A binder for the bacterial putative cold shock protein A faces a mixed chemical problem. The target exposes the aromatic rings of tryptophan, tyrosine and phenylalanine on its β-strands, among charged side chains and beside a loop rich in glycine and basic residues. A partner must cover the rings without leaving the nearby polar groups unsatisfied.

The target sequence is: MERGVVKWFDEEKGYGFVQSDVQSKDFFVHRSNVEDIEGVLEKGQRVEFEIGEGKRGPMAINVRSLQEEQA

The starting binder, a helical protein of 86 residues, is: SSESDEELRRILMSLFSMFSSFKEGGGLSAAIESLSDDERAEKIRILRRIIRILEEELKEDVSAEEREEILAMMDVARTLIKALKS

Here is the predicted structure of the unmutated complex.
Amino acid sequence: MERGVVKWFDEEKGYGFVQSDVQSKDFFVHRSNVEDIEGVLEKGQRVEFEIGEGKRGPMAINVRSLQEEQA
Amino acid sequence: SSESDEELRRILMSLFSMFSSFKEGGGLSAAIESLSDDERAEKIRILRRIIRILEEELKEDVSAEEREEILAMMDVARTLIKALKS
């Protein structure tokens, strides 16, 4: 389980990149792997995600909004 | 096998790192402008190989989700090729 922030996301093309909090590299994300409503992410959005295995290894999968305590 | 899978993973990581870096600055041109003609040609050859590999993946029985992901990765590679040729 990784935590990170959406670096950018192109709504029309349906993909973008997330930056991991702990790793020094970005992970590709496609809308089909976004669990939130509408499958859309926004720059600066906090997320949780998994790193794909096998041939999908460089991708973020099961991407969802990271909900932390908020006032 | 594991060596083949690891090579594919490494190549895809290189592709995503390159595209992410170029797109971050609002365009692909600055990093690409620093490349020699030989470096551009080499990157284009690698990107075309990646596209061929992804096309072979599409011939497999893949889920609708996997198909969309593969098509998106091919779009990334094609976008980079276009920028490298400009």
């Amino acid at each position: 389980m990784e935590r990170g922030v959406v670096k950018w996301f192109d709504e029309e093309k349906g993909y973008g990149f997330v930056q991991s909090d702990v790793q020094s590299k970005d992970f590709f994300v496609h809308r089909s792997n976004v669990e939130d409503i509408e499958g859309v992410l926004e720059k600066g959005q906090r997320v949780e995600f998994e790193i794909g295995e096998g041939k999908r290894g460089p991708m973020a999968i099961n991407v969802r909004s990271l909900q932390e305590e908020q006032a | 096998s594991s060596e083949s899978d690891e090579e594919l993973r490494r190549i895809l990581m290189s592709l995503f790192s390159m595209f992410s870096s170029f797109k971050e600055g609002g365009g692909l041109s600055a990093a690409i402008e620093s490349l020699s003609d030989d470096e551009r040609a080499e990157k284009i050859r690698i990107l075309r190989r990646i596209i061929r590999i992804l096309e072979e993946e599409l011939k497999e029985d893949v889920s609708a989700e996997e198909r969309e992901e593969i098509l998106a990765m091919m779009d990334v590679a094609r976008t980079l090729i276009k920028a490298l040729k400009s």

All structures and binding effects here are model predictions, and experiments might show otherwise. Each design makes substitutions in the reference, the best binder up to that point. At the start, binder helix 1 lies across the target's Trp8, Phe17 and Pro58, helix 4 meets its Tyr15, Phe28 and His30, and helix 3 reaches its Lys55.

If Phe16→Leu and Asp75→Ser are introduced into the binder, binding is predicted to weaken, so the reference stays. In helix 1, Leu16 still touches the target's Phe17 and Phe28, but no longer its Pro58 and Met59. In helix 4, Ser75 loses the aspartate's salt bridge to target Lys13 and hydrogen bond to target Tyr15. Either the missing ring or the missing polar bonds could be responsible.

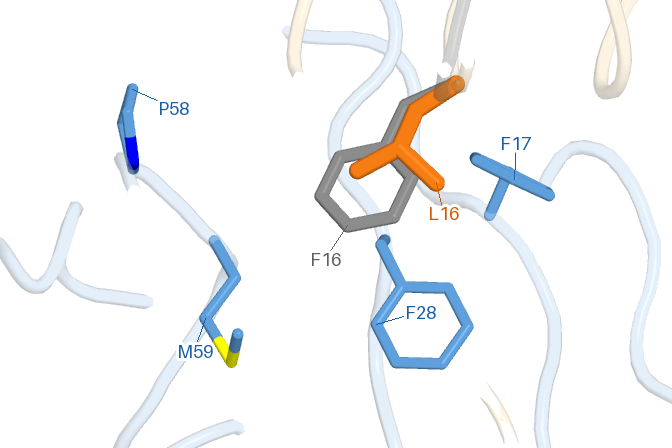
Phe16→Leu beside target Phe17, Phe28, Pro58 and Met59, with the old side chain gray, the new one orange and target residues blue. Only one of the repeated predictions is pictured each time, with dashes for its possible hydrogen bonds; the text counts only contacts that most of the models share.

Phe16→Trp with Glu65→Lys, set against the reference, gives a predicted tie and is not kept. Trp16 retains the same target phenylalanines as leucine and likewise loses the other contacts, suggesting that an aromatic side chain matters more here than that extra reach. Lys65, in helix 4, stays against target Ser32 and adds a hydrogen bond to target Asn33, which might mask a cost.

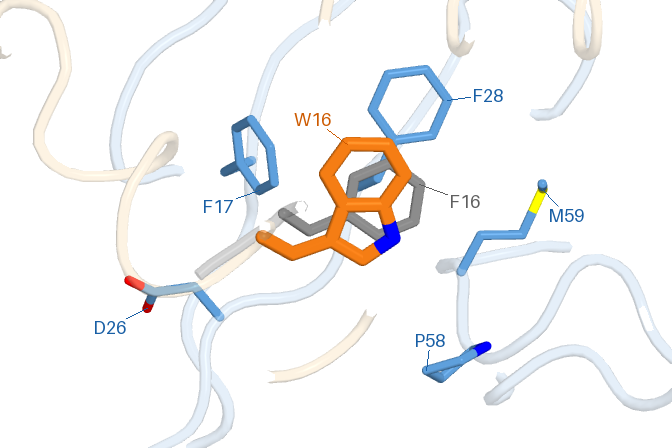
Phe16→Trp with target Phe17, Asp26, Phe28, Pro58 and Met59.

If the binder undergoes Arg9→Phe and Glu24→Leu, both in helix 1, the complex is expected to form about as readily, leaving the reference unchanged. Arg9 lies against the target's Gly54 and Gly57, whereas the phenylalanine rests on its Gly57 and Pro58. Leu24 gives up the contact with target Lys7. Neither original charge appears essential in this setting.

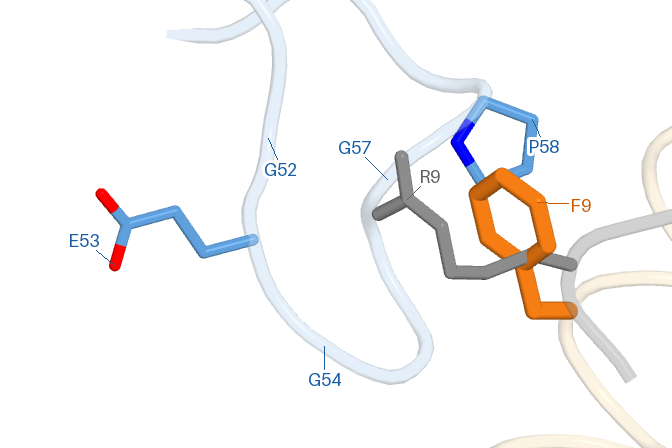
Arg9→Phe beside target Gly52, Glu53, Gly54, Gly57 and Pro58.

With Met13→Leu and Glu69→Gln, predicted binding improves, and this design becomes the reference. Leu13, in helix 1, covers target Pro58 as methionine does. Gln69, in helix 4, stays against target His30 and hydrogen-bonds to target Ser32, giving up the glutamate's links to target Asn33, Arg56 and Met59. A neutral amide may be cheaper to shield from water than a carboxylate, though the contacts alone do not explain the gain.

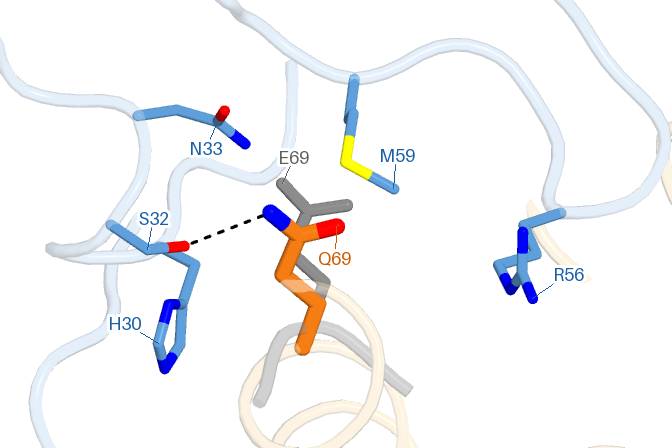
Glu69→Gln among target His30, Ser32, Asn33, Arg56 and Met59.

If Ser17→Asn and Ala72→Leu are introduced, binding is predicted to weaken sharply, and the design is set aside. No reliable arrangement of the complex emerges, so the new contacts are unknown. In the reference, Ser17 of helix 1 has no lasting partner, while Ala72 of helix 4 sits against target Tyr15. Leucine may be too bulky there, but the asparagine cannot be excluded.

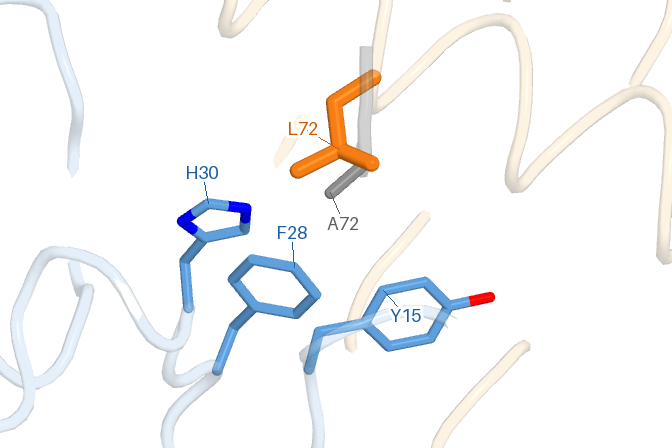
Ala72→Leu with target Tyr15, Phe28 and His30.

Ser17→Thr with Leu54→Trp, compared with the reference, gives the predicted advantage to the variant, and both substitutions are carried forward. Unlike serine, Thr17 rests against target Asp26 and hydrogen-bonds to its backbone; the added methyl group may help orient the hydroxyl. In helix 3, Trp54 only grazes target Arg56, where leucine has no steady contact. Elsewhere, binder Leu13 gains target Phe27, and binder Arg9 bonds to the backbone of target Gly52.

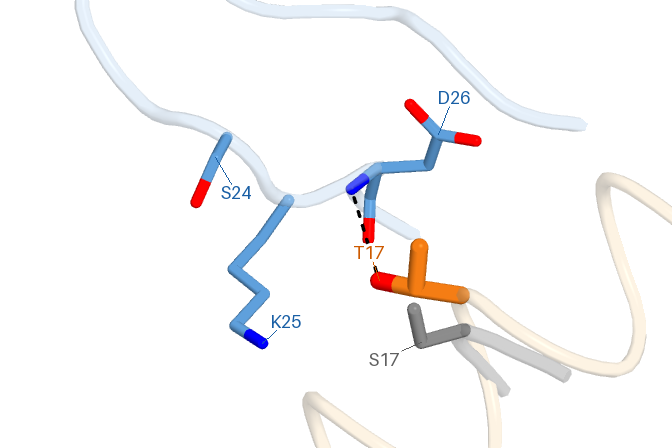
Ser17→Thr beside target Ser24, Lys25 and Asp26.

If the binder undergoes Leu13→Ile and Gln69→Leu, the complex is expected to form much less readily, and the reference stands. Ile13 keeps the target's Lys25 and Pro58 but loses its Phe27, perhaps because branching next to the backbone changes the side chain's reach. Leu69 touches target Phe28, His30 and Met59, but cannot replace the hydrogen bond to target Ser32. Added nonpolar contact evidently does not guarantee a better fit.

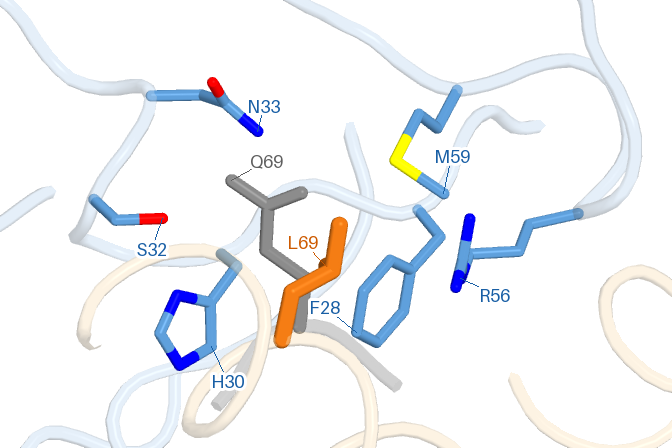
Gln69→Leu among target Phe28, His30, Ser32, Asn33, Arg56 and Met59.

With Glu57→Val and Glu68→Gln, modelled binding holds steady, and neither is adopted. Val57, in helix 3, loses the contact with target Lys55 and the salt bridge to target Arg56. Position 68, in helix 4, only skims target His30 either way. The salt bridge may be worth little, or a new hydrogen bond from binder Trp54 to the backbone of target Arg56 may compensate.

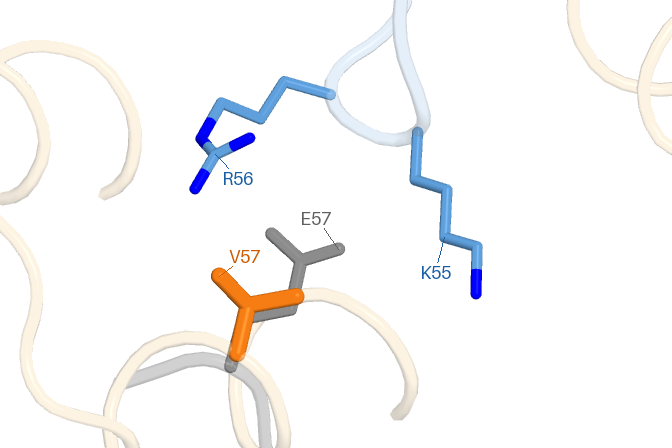
Glu57→Val near target Lys55 and Arg56.

If Arg9→Tyr and Ser20→Glu are introduced, binding is predicted to weaken greatly, so the reference remains. Tyr9 lies on target Gly57 and Pro58 but loses the arginine's hydrogen bonds to the loop backbone. Ser20, in helix 1, hydrogen-bonds to the target's Trp8 and Asp26. Glutamate trades these bonds for a salt bridge to target Lys7 and brings negative charge close to that aspartate. Repulsion is a plausible cause, especially as binder Thr17 also loses its hold there.

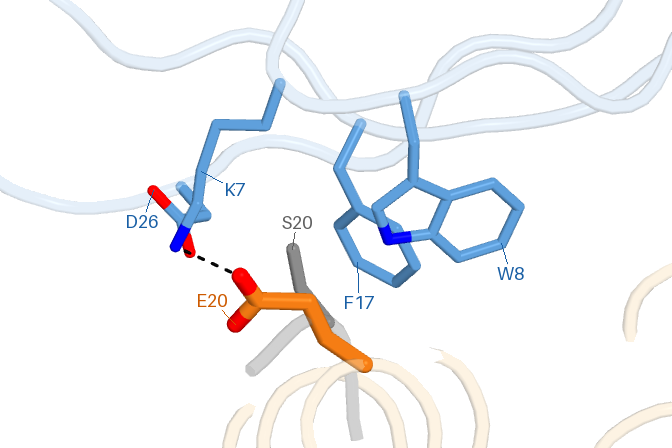
Ser20→Glu among target Lys7, Trp8, Phe17 and Asp26.

Ser20→Asp with Glu68→Arg, against the reference, gives a large predicted advantage to the reference, which is retained. Arg68 remains at the margin, scarcely reaching target His30. Asp20 keeps a hydrogen bond to target Trp8 and pairs with target Lys7, but again crowds target Asp26 with like charge, and binder Thr17 again loses its backbone bond. The recurrence suggests that an acid is unsuitable here at either length.

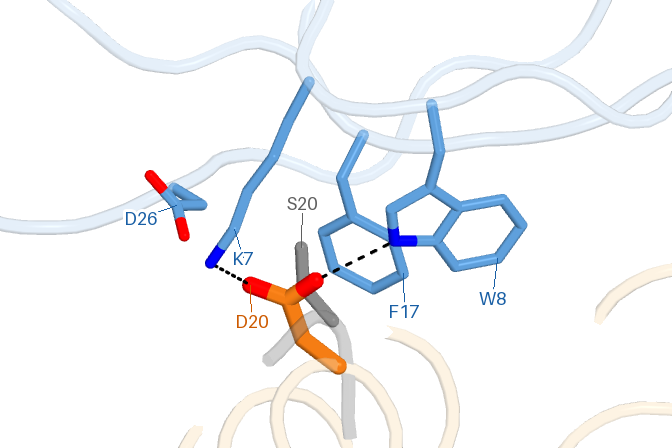
Ser20→Asp among target Lys7, Trp8, Phe17 and Asp26.

If the binder undergoes Ile50→Trp and Met73→Gln, the complex is expected to form more readily, and this becomes the new reference. From helix 3, Trp50 reaches the target's Arg56 and Gly57, which isoleucine does not steadily touch. Gln73, in helix 4, keeps target Phe28 and exchanges the methionine's packing on target Arg56 and Met59 for a hydrogen bond to the arginine's backbone. Binder Trp54 now also packs against that arginine and bonds to its backbone. Indole rings suit a flat, cationic side chain, and the substitutions probably secure the loop together.

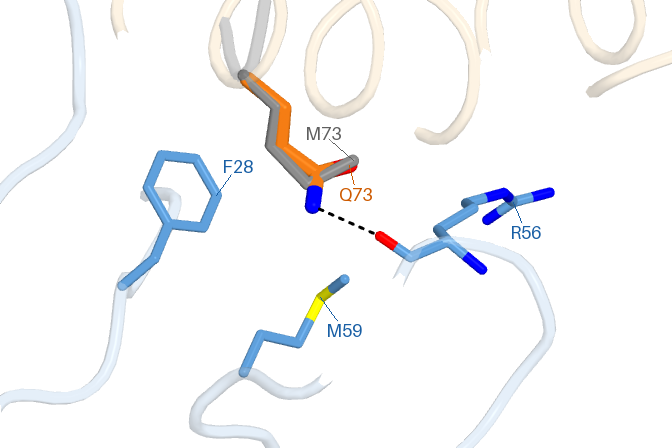
Met73→Gln with target Phe28, Arg56 and Met59.

With Phe16→Ser and Ser20→Ala, predicted binding weakens, and the design is dropped. Ser16 hardly reaches target Phe17 and leaves target Phe28 altogether. Ala20 preserves the packing and the main-chain hydrogen bond to target Trp8, but has no hydroxyl to offer that residue or target Asp26. Both losses are plausible costs, and their shares cannot be separated.

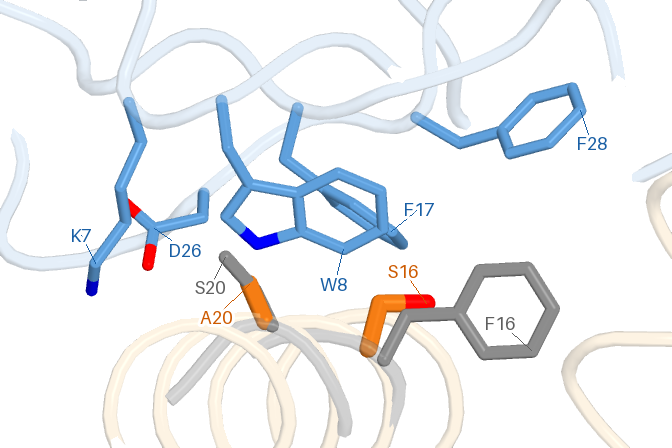
Phe16→Ser and Ser20→Ala with target Lys7, Trp8, Phe17, Asp26 and Phe28.

If Leu12→Asp and Lys23→Phe are introduced into helix 1, binding is predicted to fall steeply, and neither is kept. Phe23 rests on target Trp8 as lysine does, and position 12 only brushes the target loop before and after, so direct contacts explain little. A carboxylate in place of leucine may disturb the helix's packing, consistent with binder Arg9 losing target Gly54 and Pro58.

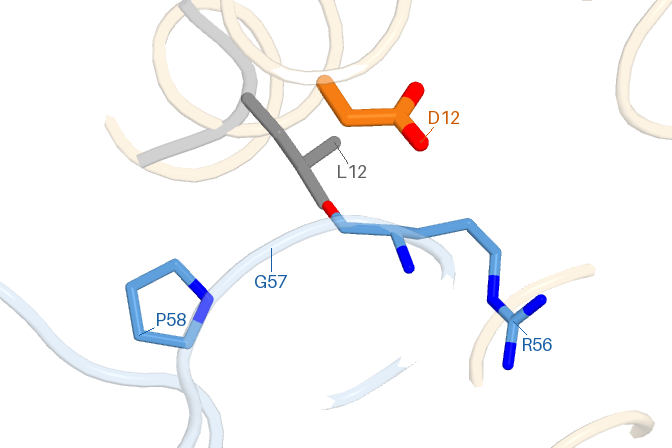
Leu12→Asp near target Arg56, Gly57 and Pro58.

Glu66→Asp with Ala72→Thr, both in helix 4, gives a predicted tie with the reference, which stays in place. The shorter acid preserves the salt bridge to target Arg56. Thr72 keeps target Tyr15 and Phe28 and adds target His30, while binder Asp75 loses its salt bridge to target Lys13. Position 72 seems to accept modest growth without net benefit.

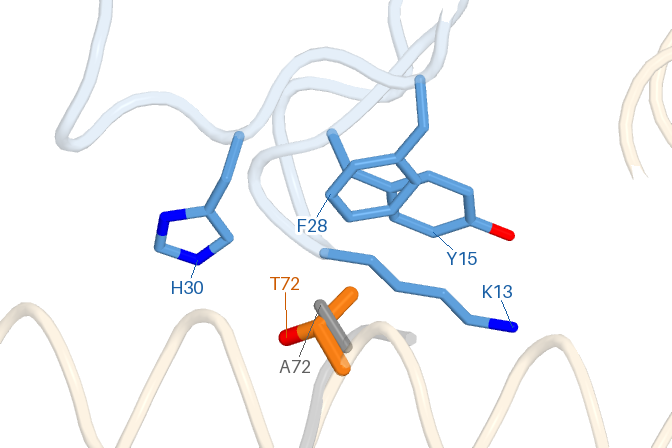
Ala72→Thr with target Lys13, Tyr15, Phe28 and His30.

If the binder undergoes Phe19→Tyr and Ile70→Pro, the complex is expected to form far less readily, and the reference holds. Tyr19, in helix 1, keeps the target's Trp8 and Phe17 and adds a hydrogen bond to its Tyr15. Pro70 loses the contact with target Arg56 and, lacking an amide hydrogen, probably distorts helix 4. In keeping with this, binder Glu65 loses target Ser32 and binder Glu66 loses its salt bridge.

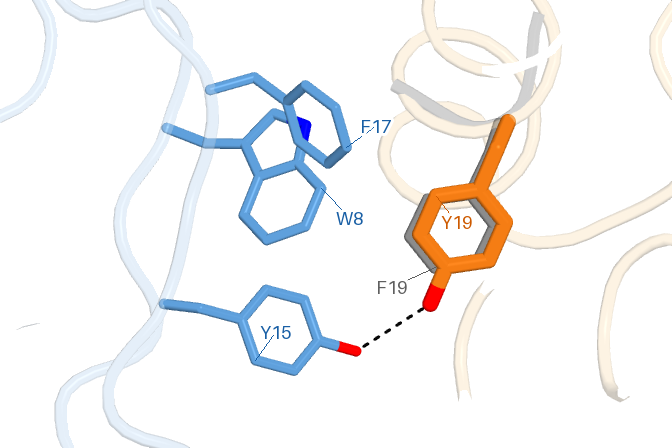
Phe19→Tyr beside target Trp8, Tyr15 and Phe17.

With Phe19→Leu and Glu24→Arg, modelled binding weakens, and the reference is unchanged. Leu19 touches target Phe17 but not target Trp8, to which binder Ser20 also loses a hydrogen bond. Arg24 exchanges a salt bridge with target Lys7 for one with target Asp10. Since leucine at position 24 is tolerated in an earlier design, the missing ring is the likelier cause, though charge reversal may contribute.

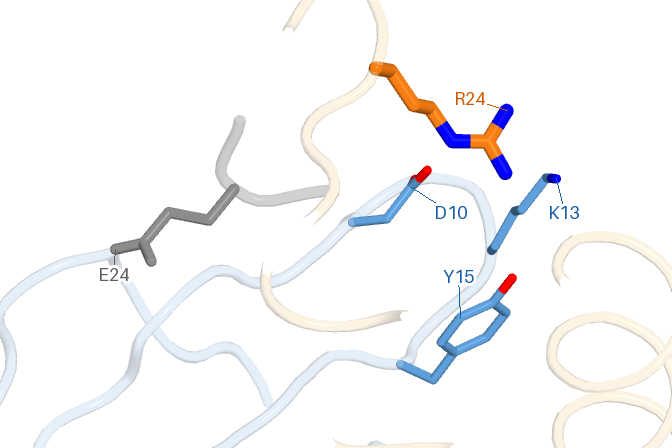
Glu24→Arg near target Asp10, Lys13 and Tyr15, with the old binder overlaid on the new pose.

If Leu13→Val and Trp54→Asp are introduced, binding is predicted to weaken markedly, and the design is not adopted. Val13 keeps only target Pro58, losing target Lys25 and, like isoleucine, target Phe27. Asp54 forms a salt bridge with target Arg56 but forfeits the indole's packing and backbone hydrogen bond. Complementary charge apparently cannot make up for the combined loss of fit.

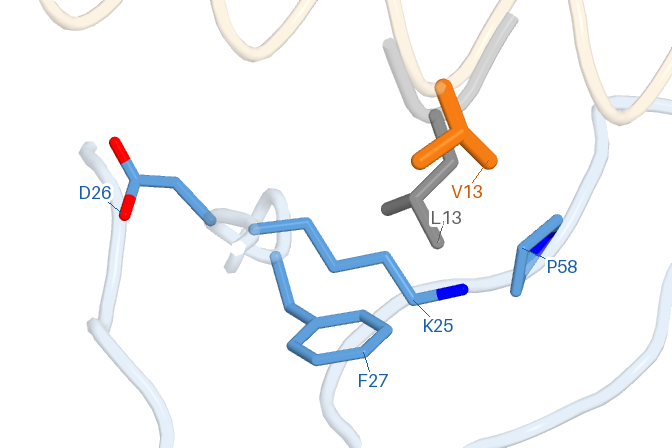
Leu13→Val with target Lys25, Asp26, Phe27 and Pro58.

The best design overall therefore carries Met13→Leu, Ser17→Thr, Ile50→Trp, Leu54→Trp, Glu69→Gln and Met73→Gln. It is predicted to bind far better than the starting binder, with a confidently modelled interface.

Its sequence is: SSESDEELRRILLSLFTMFSSFKEGGGLSAAIESLSDDERAEKIRILRRWIRIWEEELKEDVSAEEREQILAQMDVARTLIKALKS

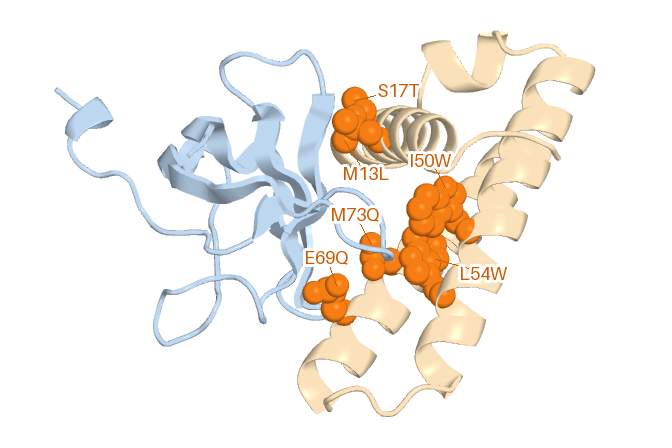
The whole final complex, with the target pale blue, the binder pale orange and the side chains that differ from the start as orange spheres.

Because the substitutions come in pairs, preferences at single positions are inferences. The predictions favor aromatic side chains at binder positions 16 and 19, covering the target's Trp8, Phe17 and Phe28. Along the same helix, they favor leucine at 13 against target Phe27 and Pro58, and small hydroxyl groups, Thr17 and Ser20, at target Asp26. Around target Arg56, they favor the binder's Trp50 and Trp54, with Gln73 bonding to the loop backbone. Helix 4 is best served by a neutral polar side chain at 69, a compact one at 72, and Asp75 facing target Tyr15.

The predictions disfavor an acid at binder position 20 or 12, β-branching at 13, proline within helix 4 and, less certainly, a bulky residue at 72. Charges at 57 and 68 appear negotiable. In these models, the target rewards well-covered rings and well-placed hydrogen bonds more consistently than additional salt bridges.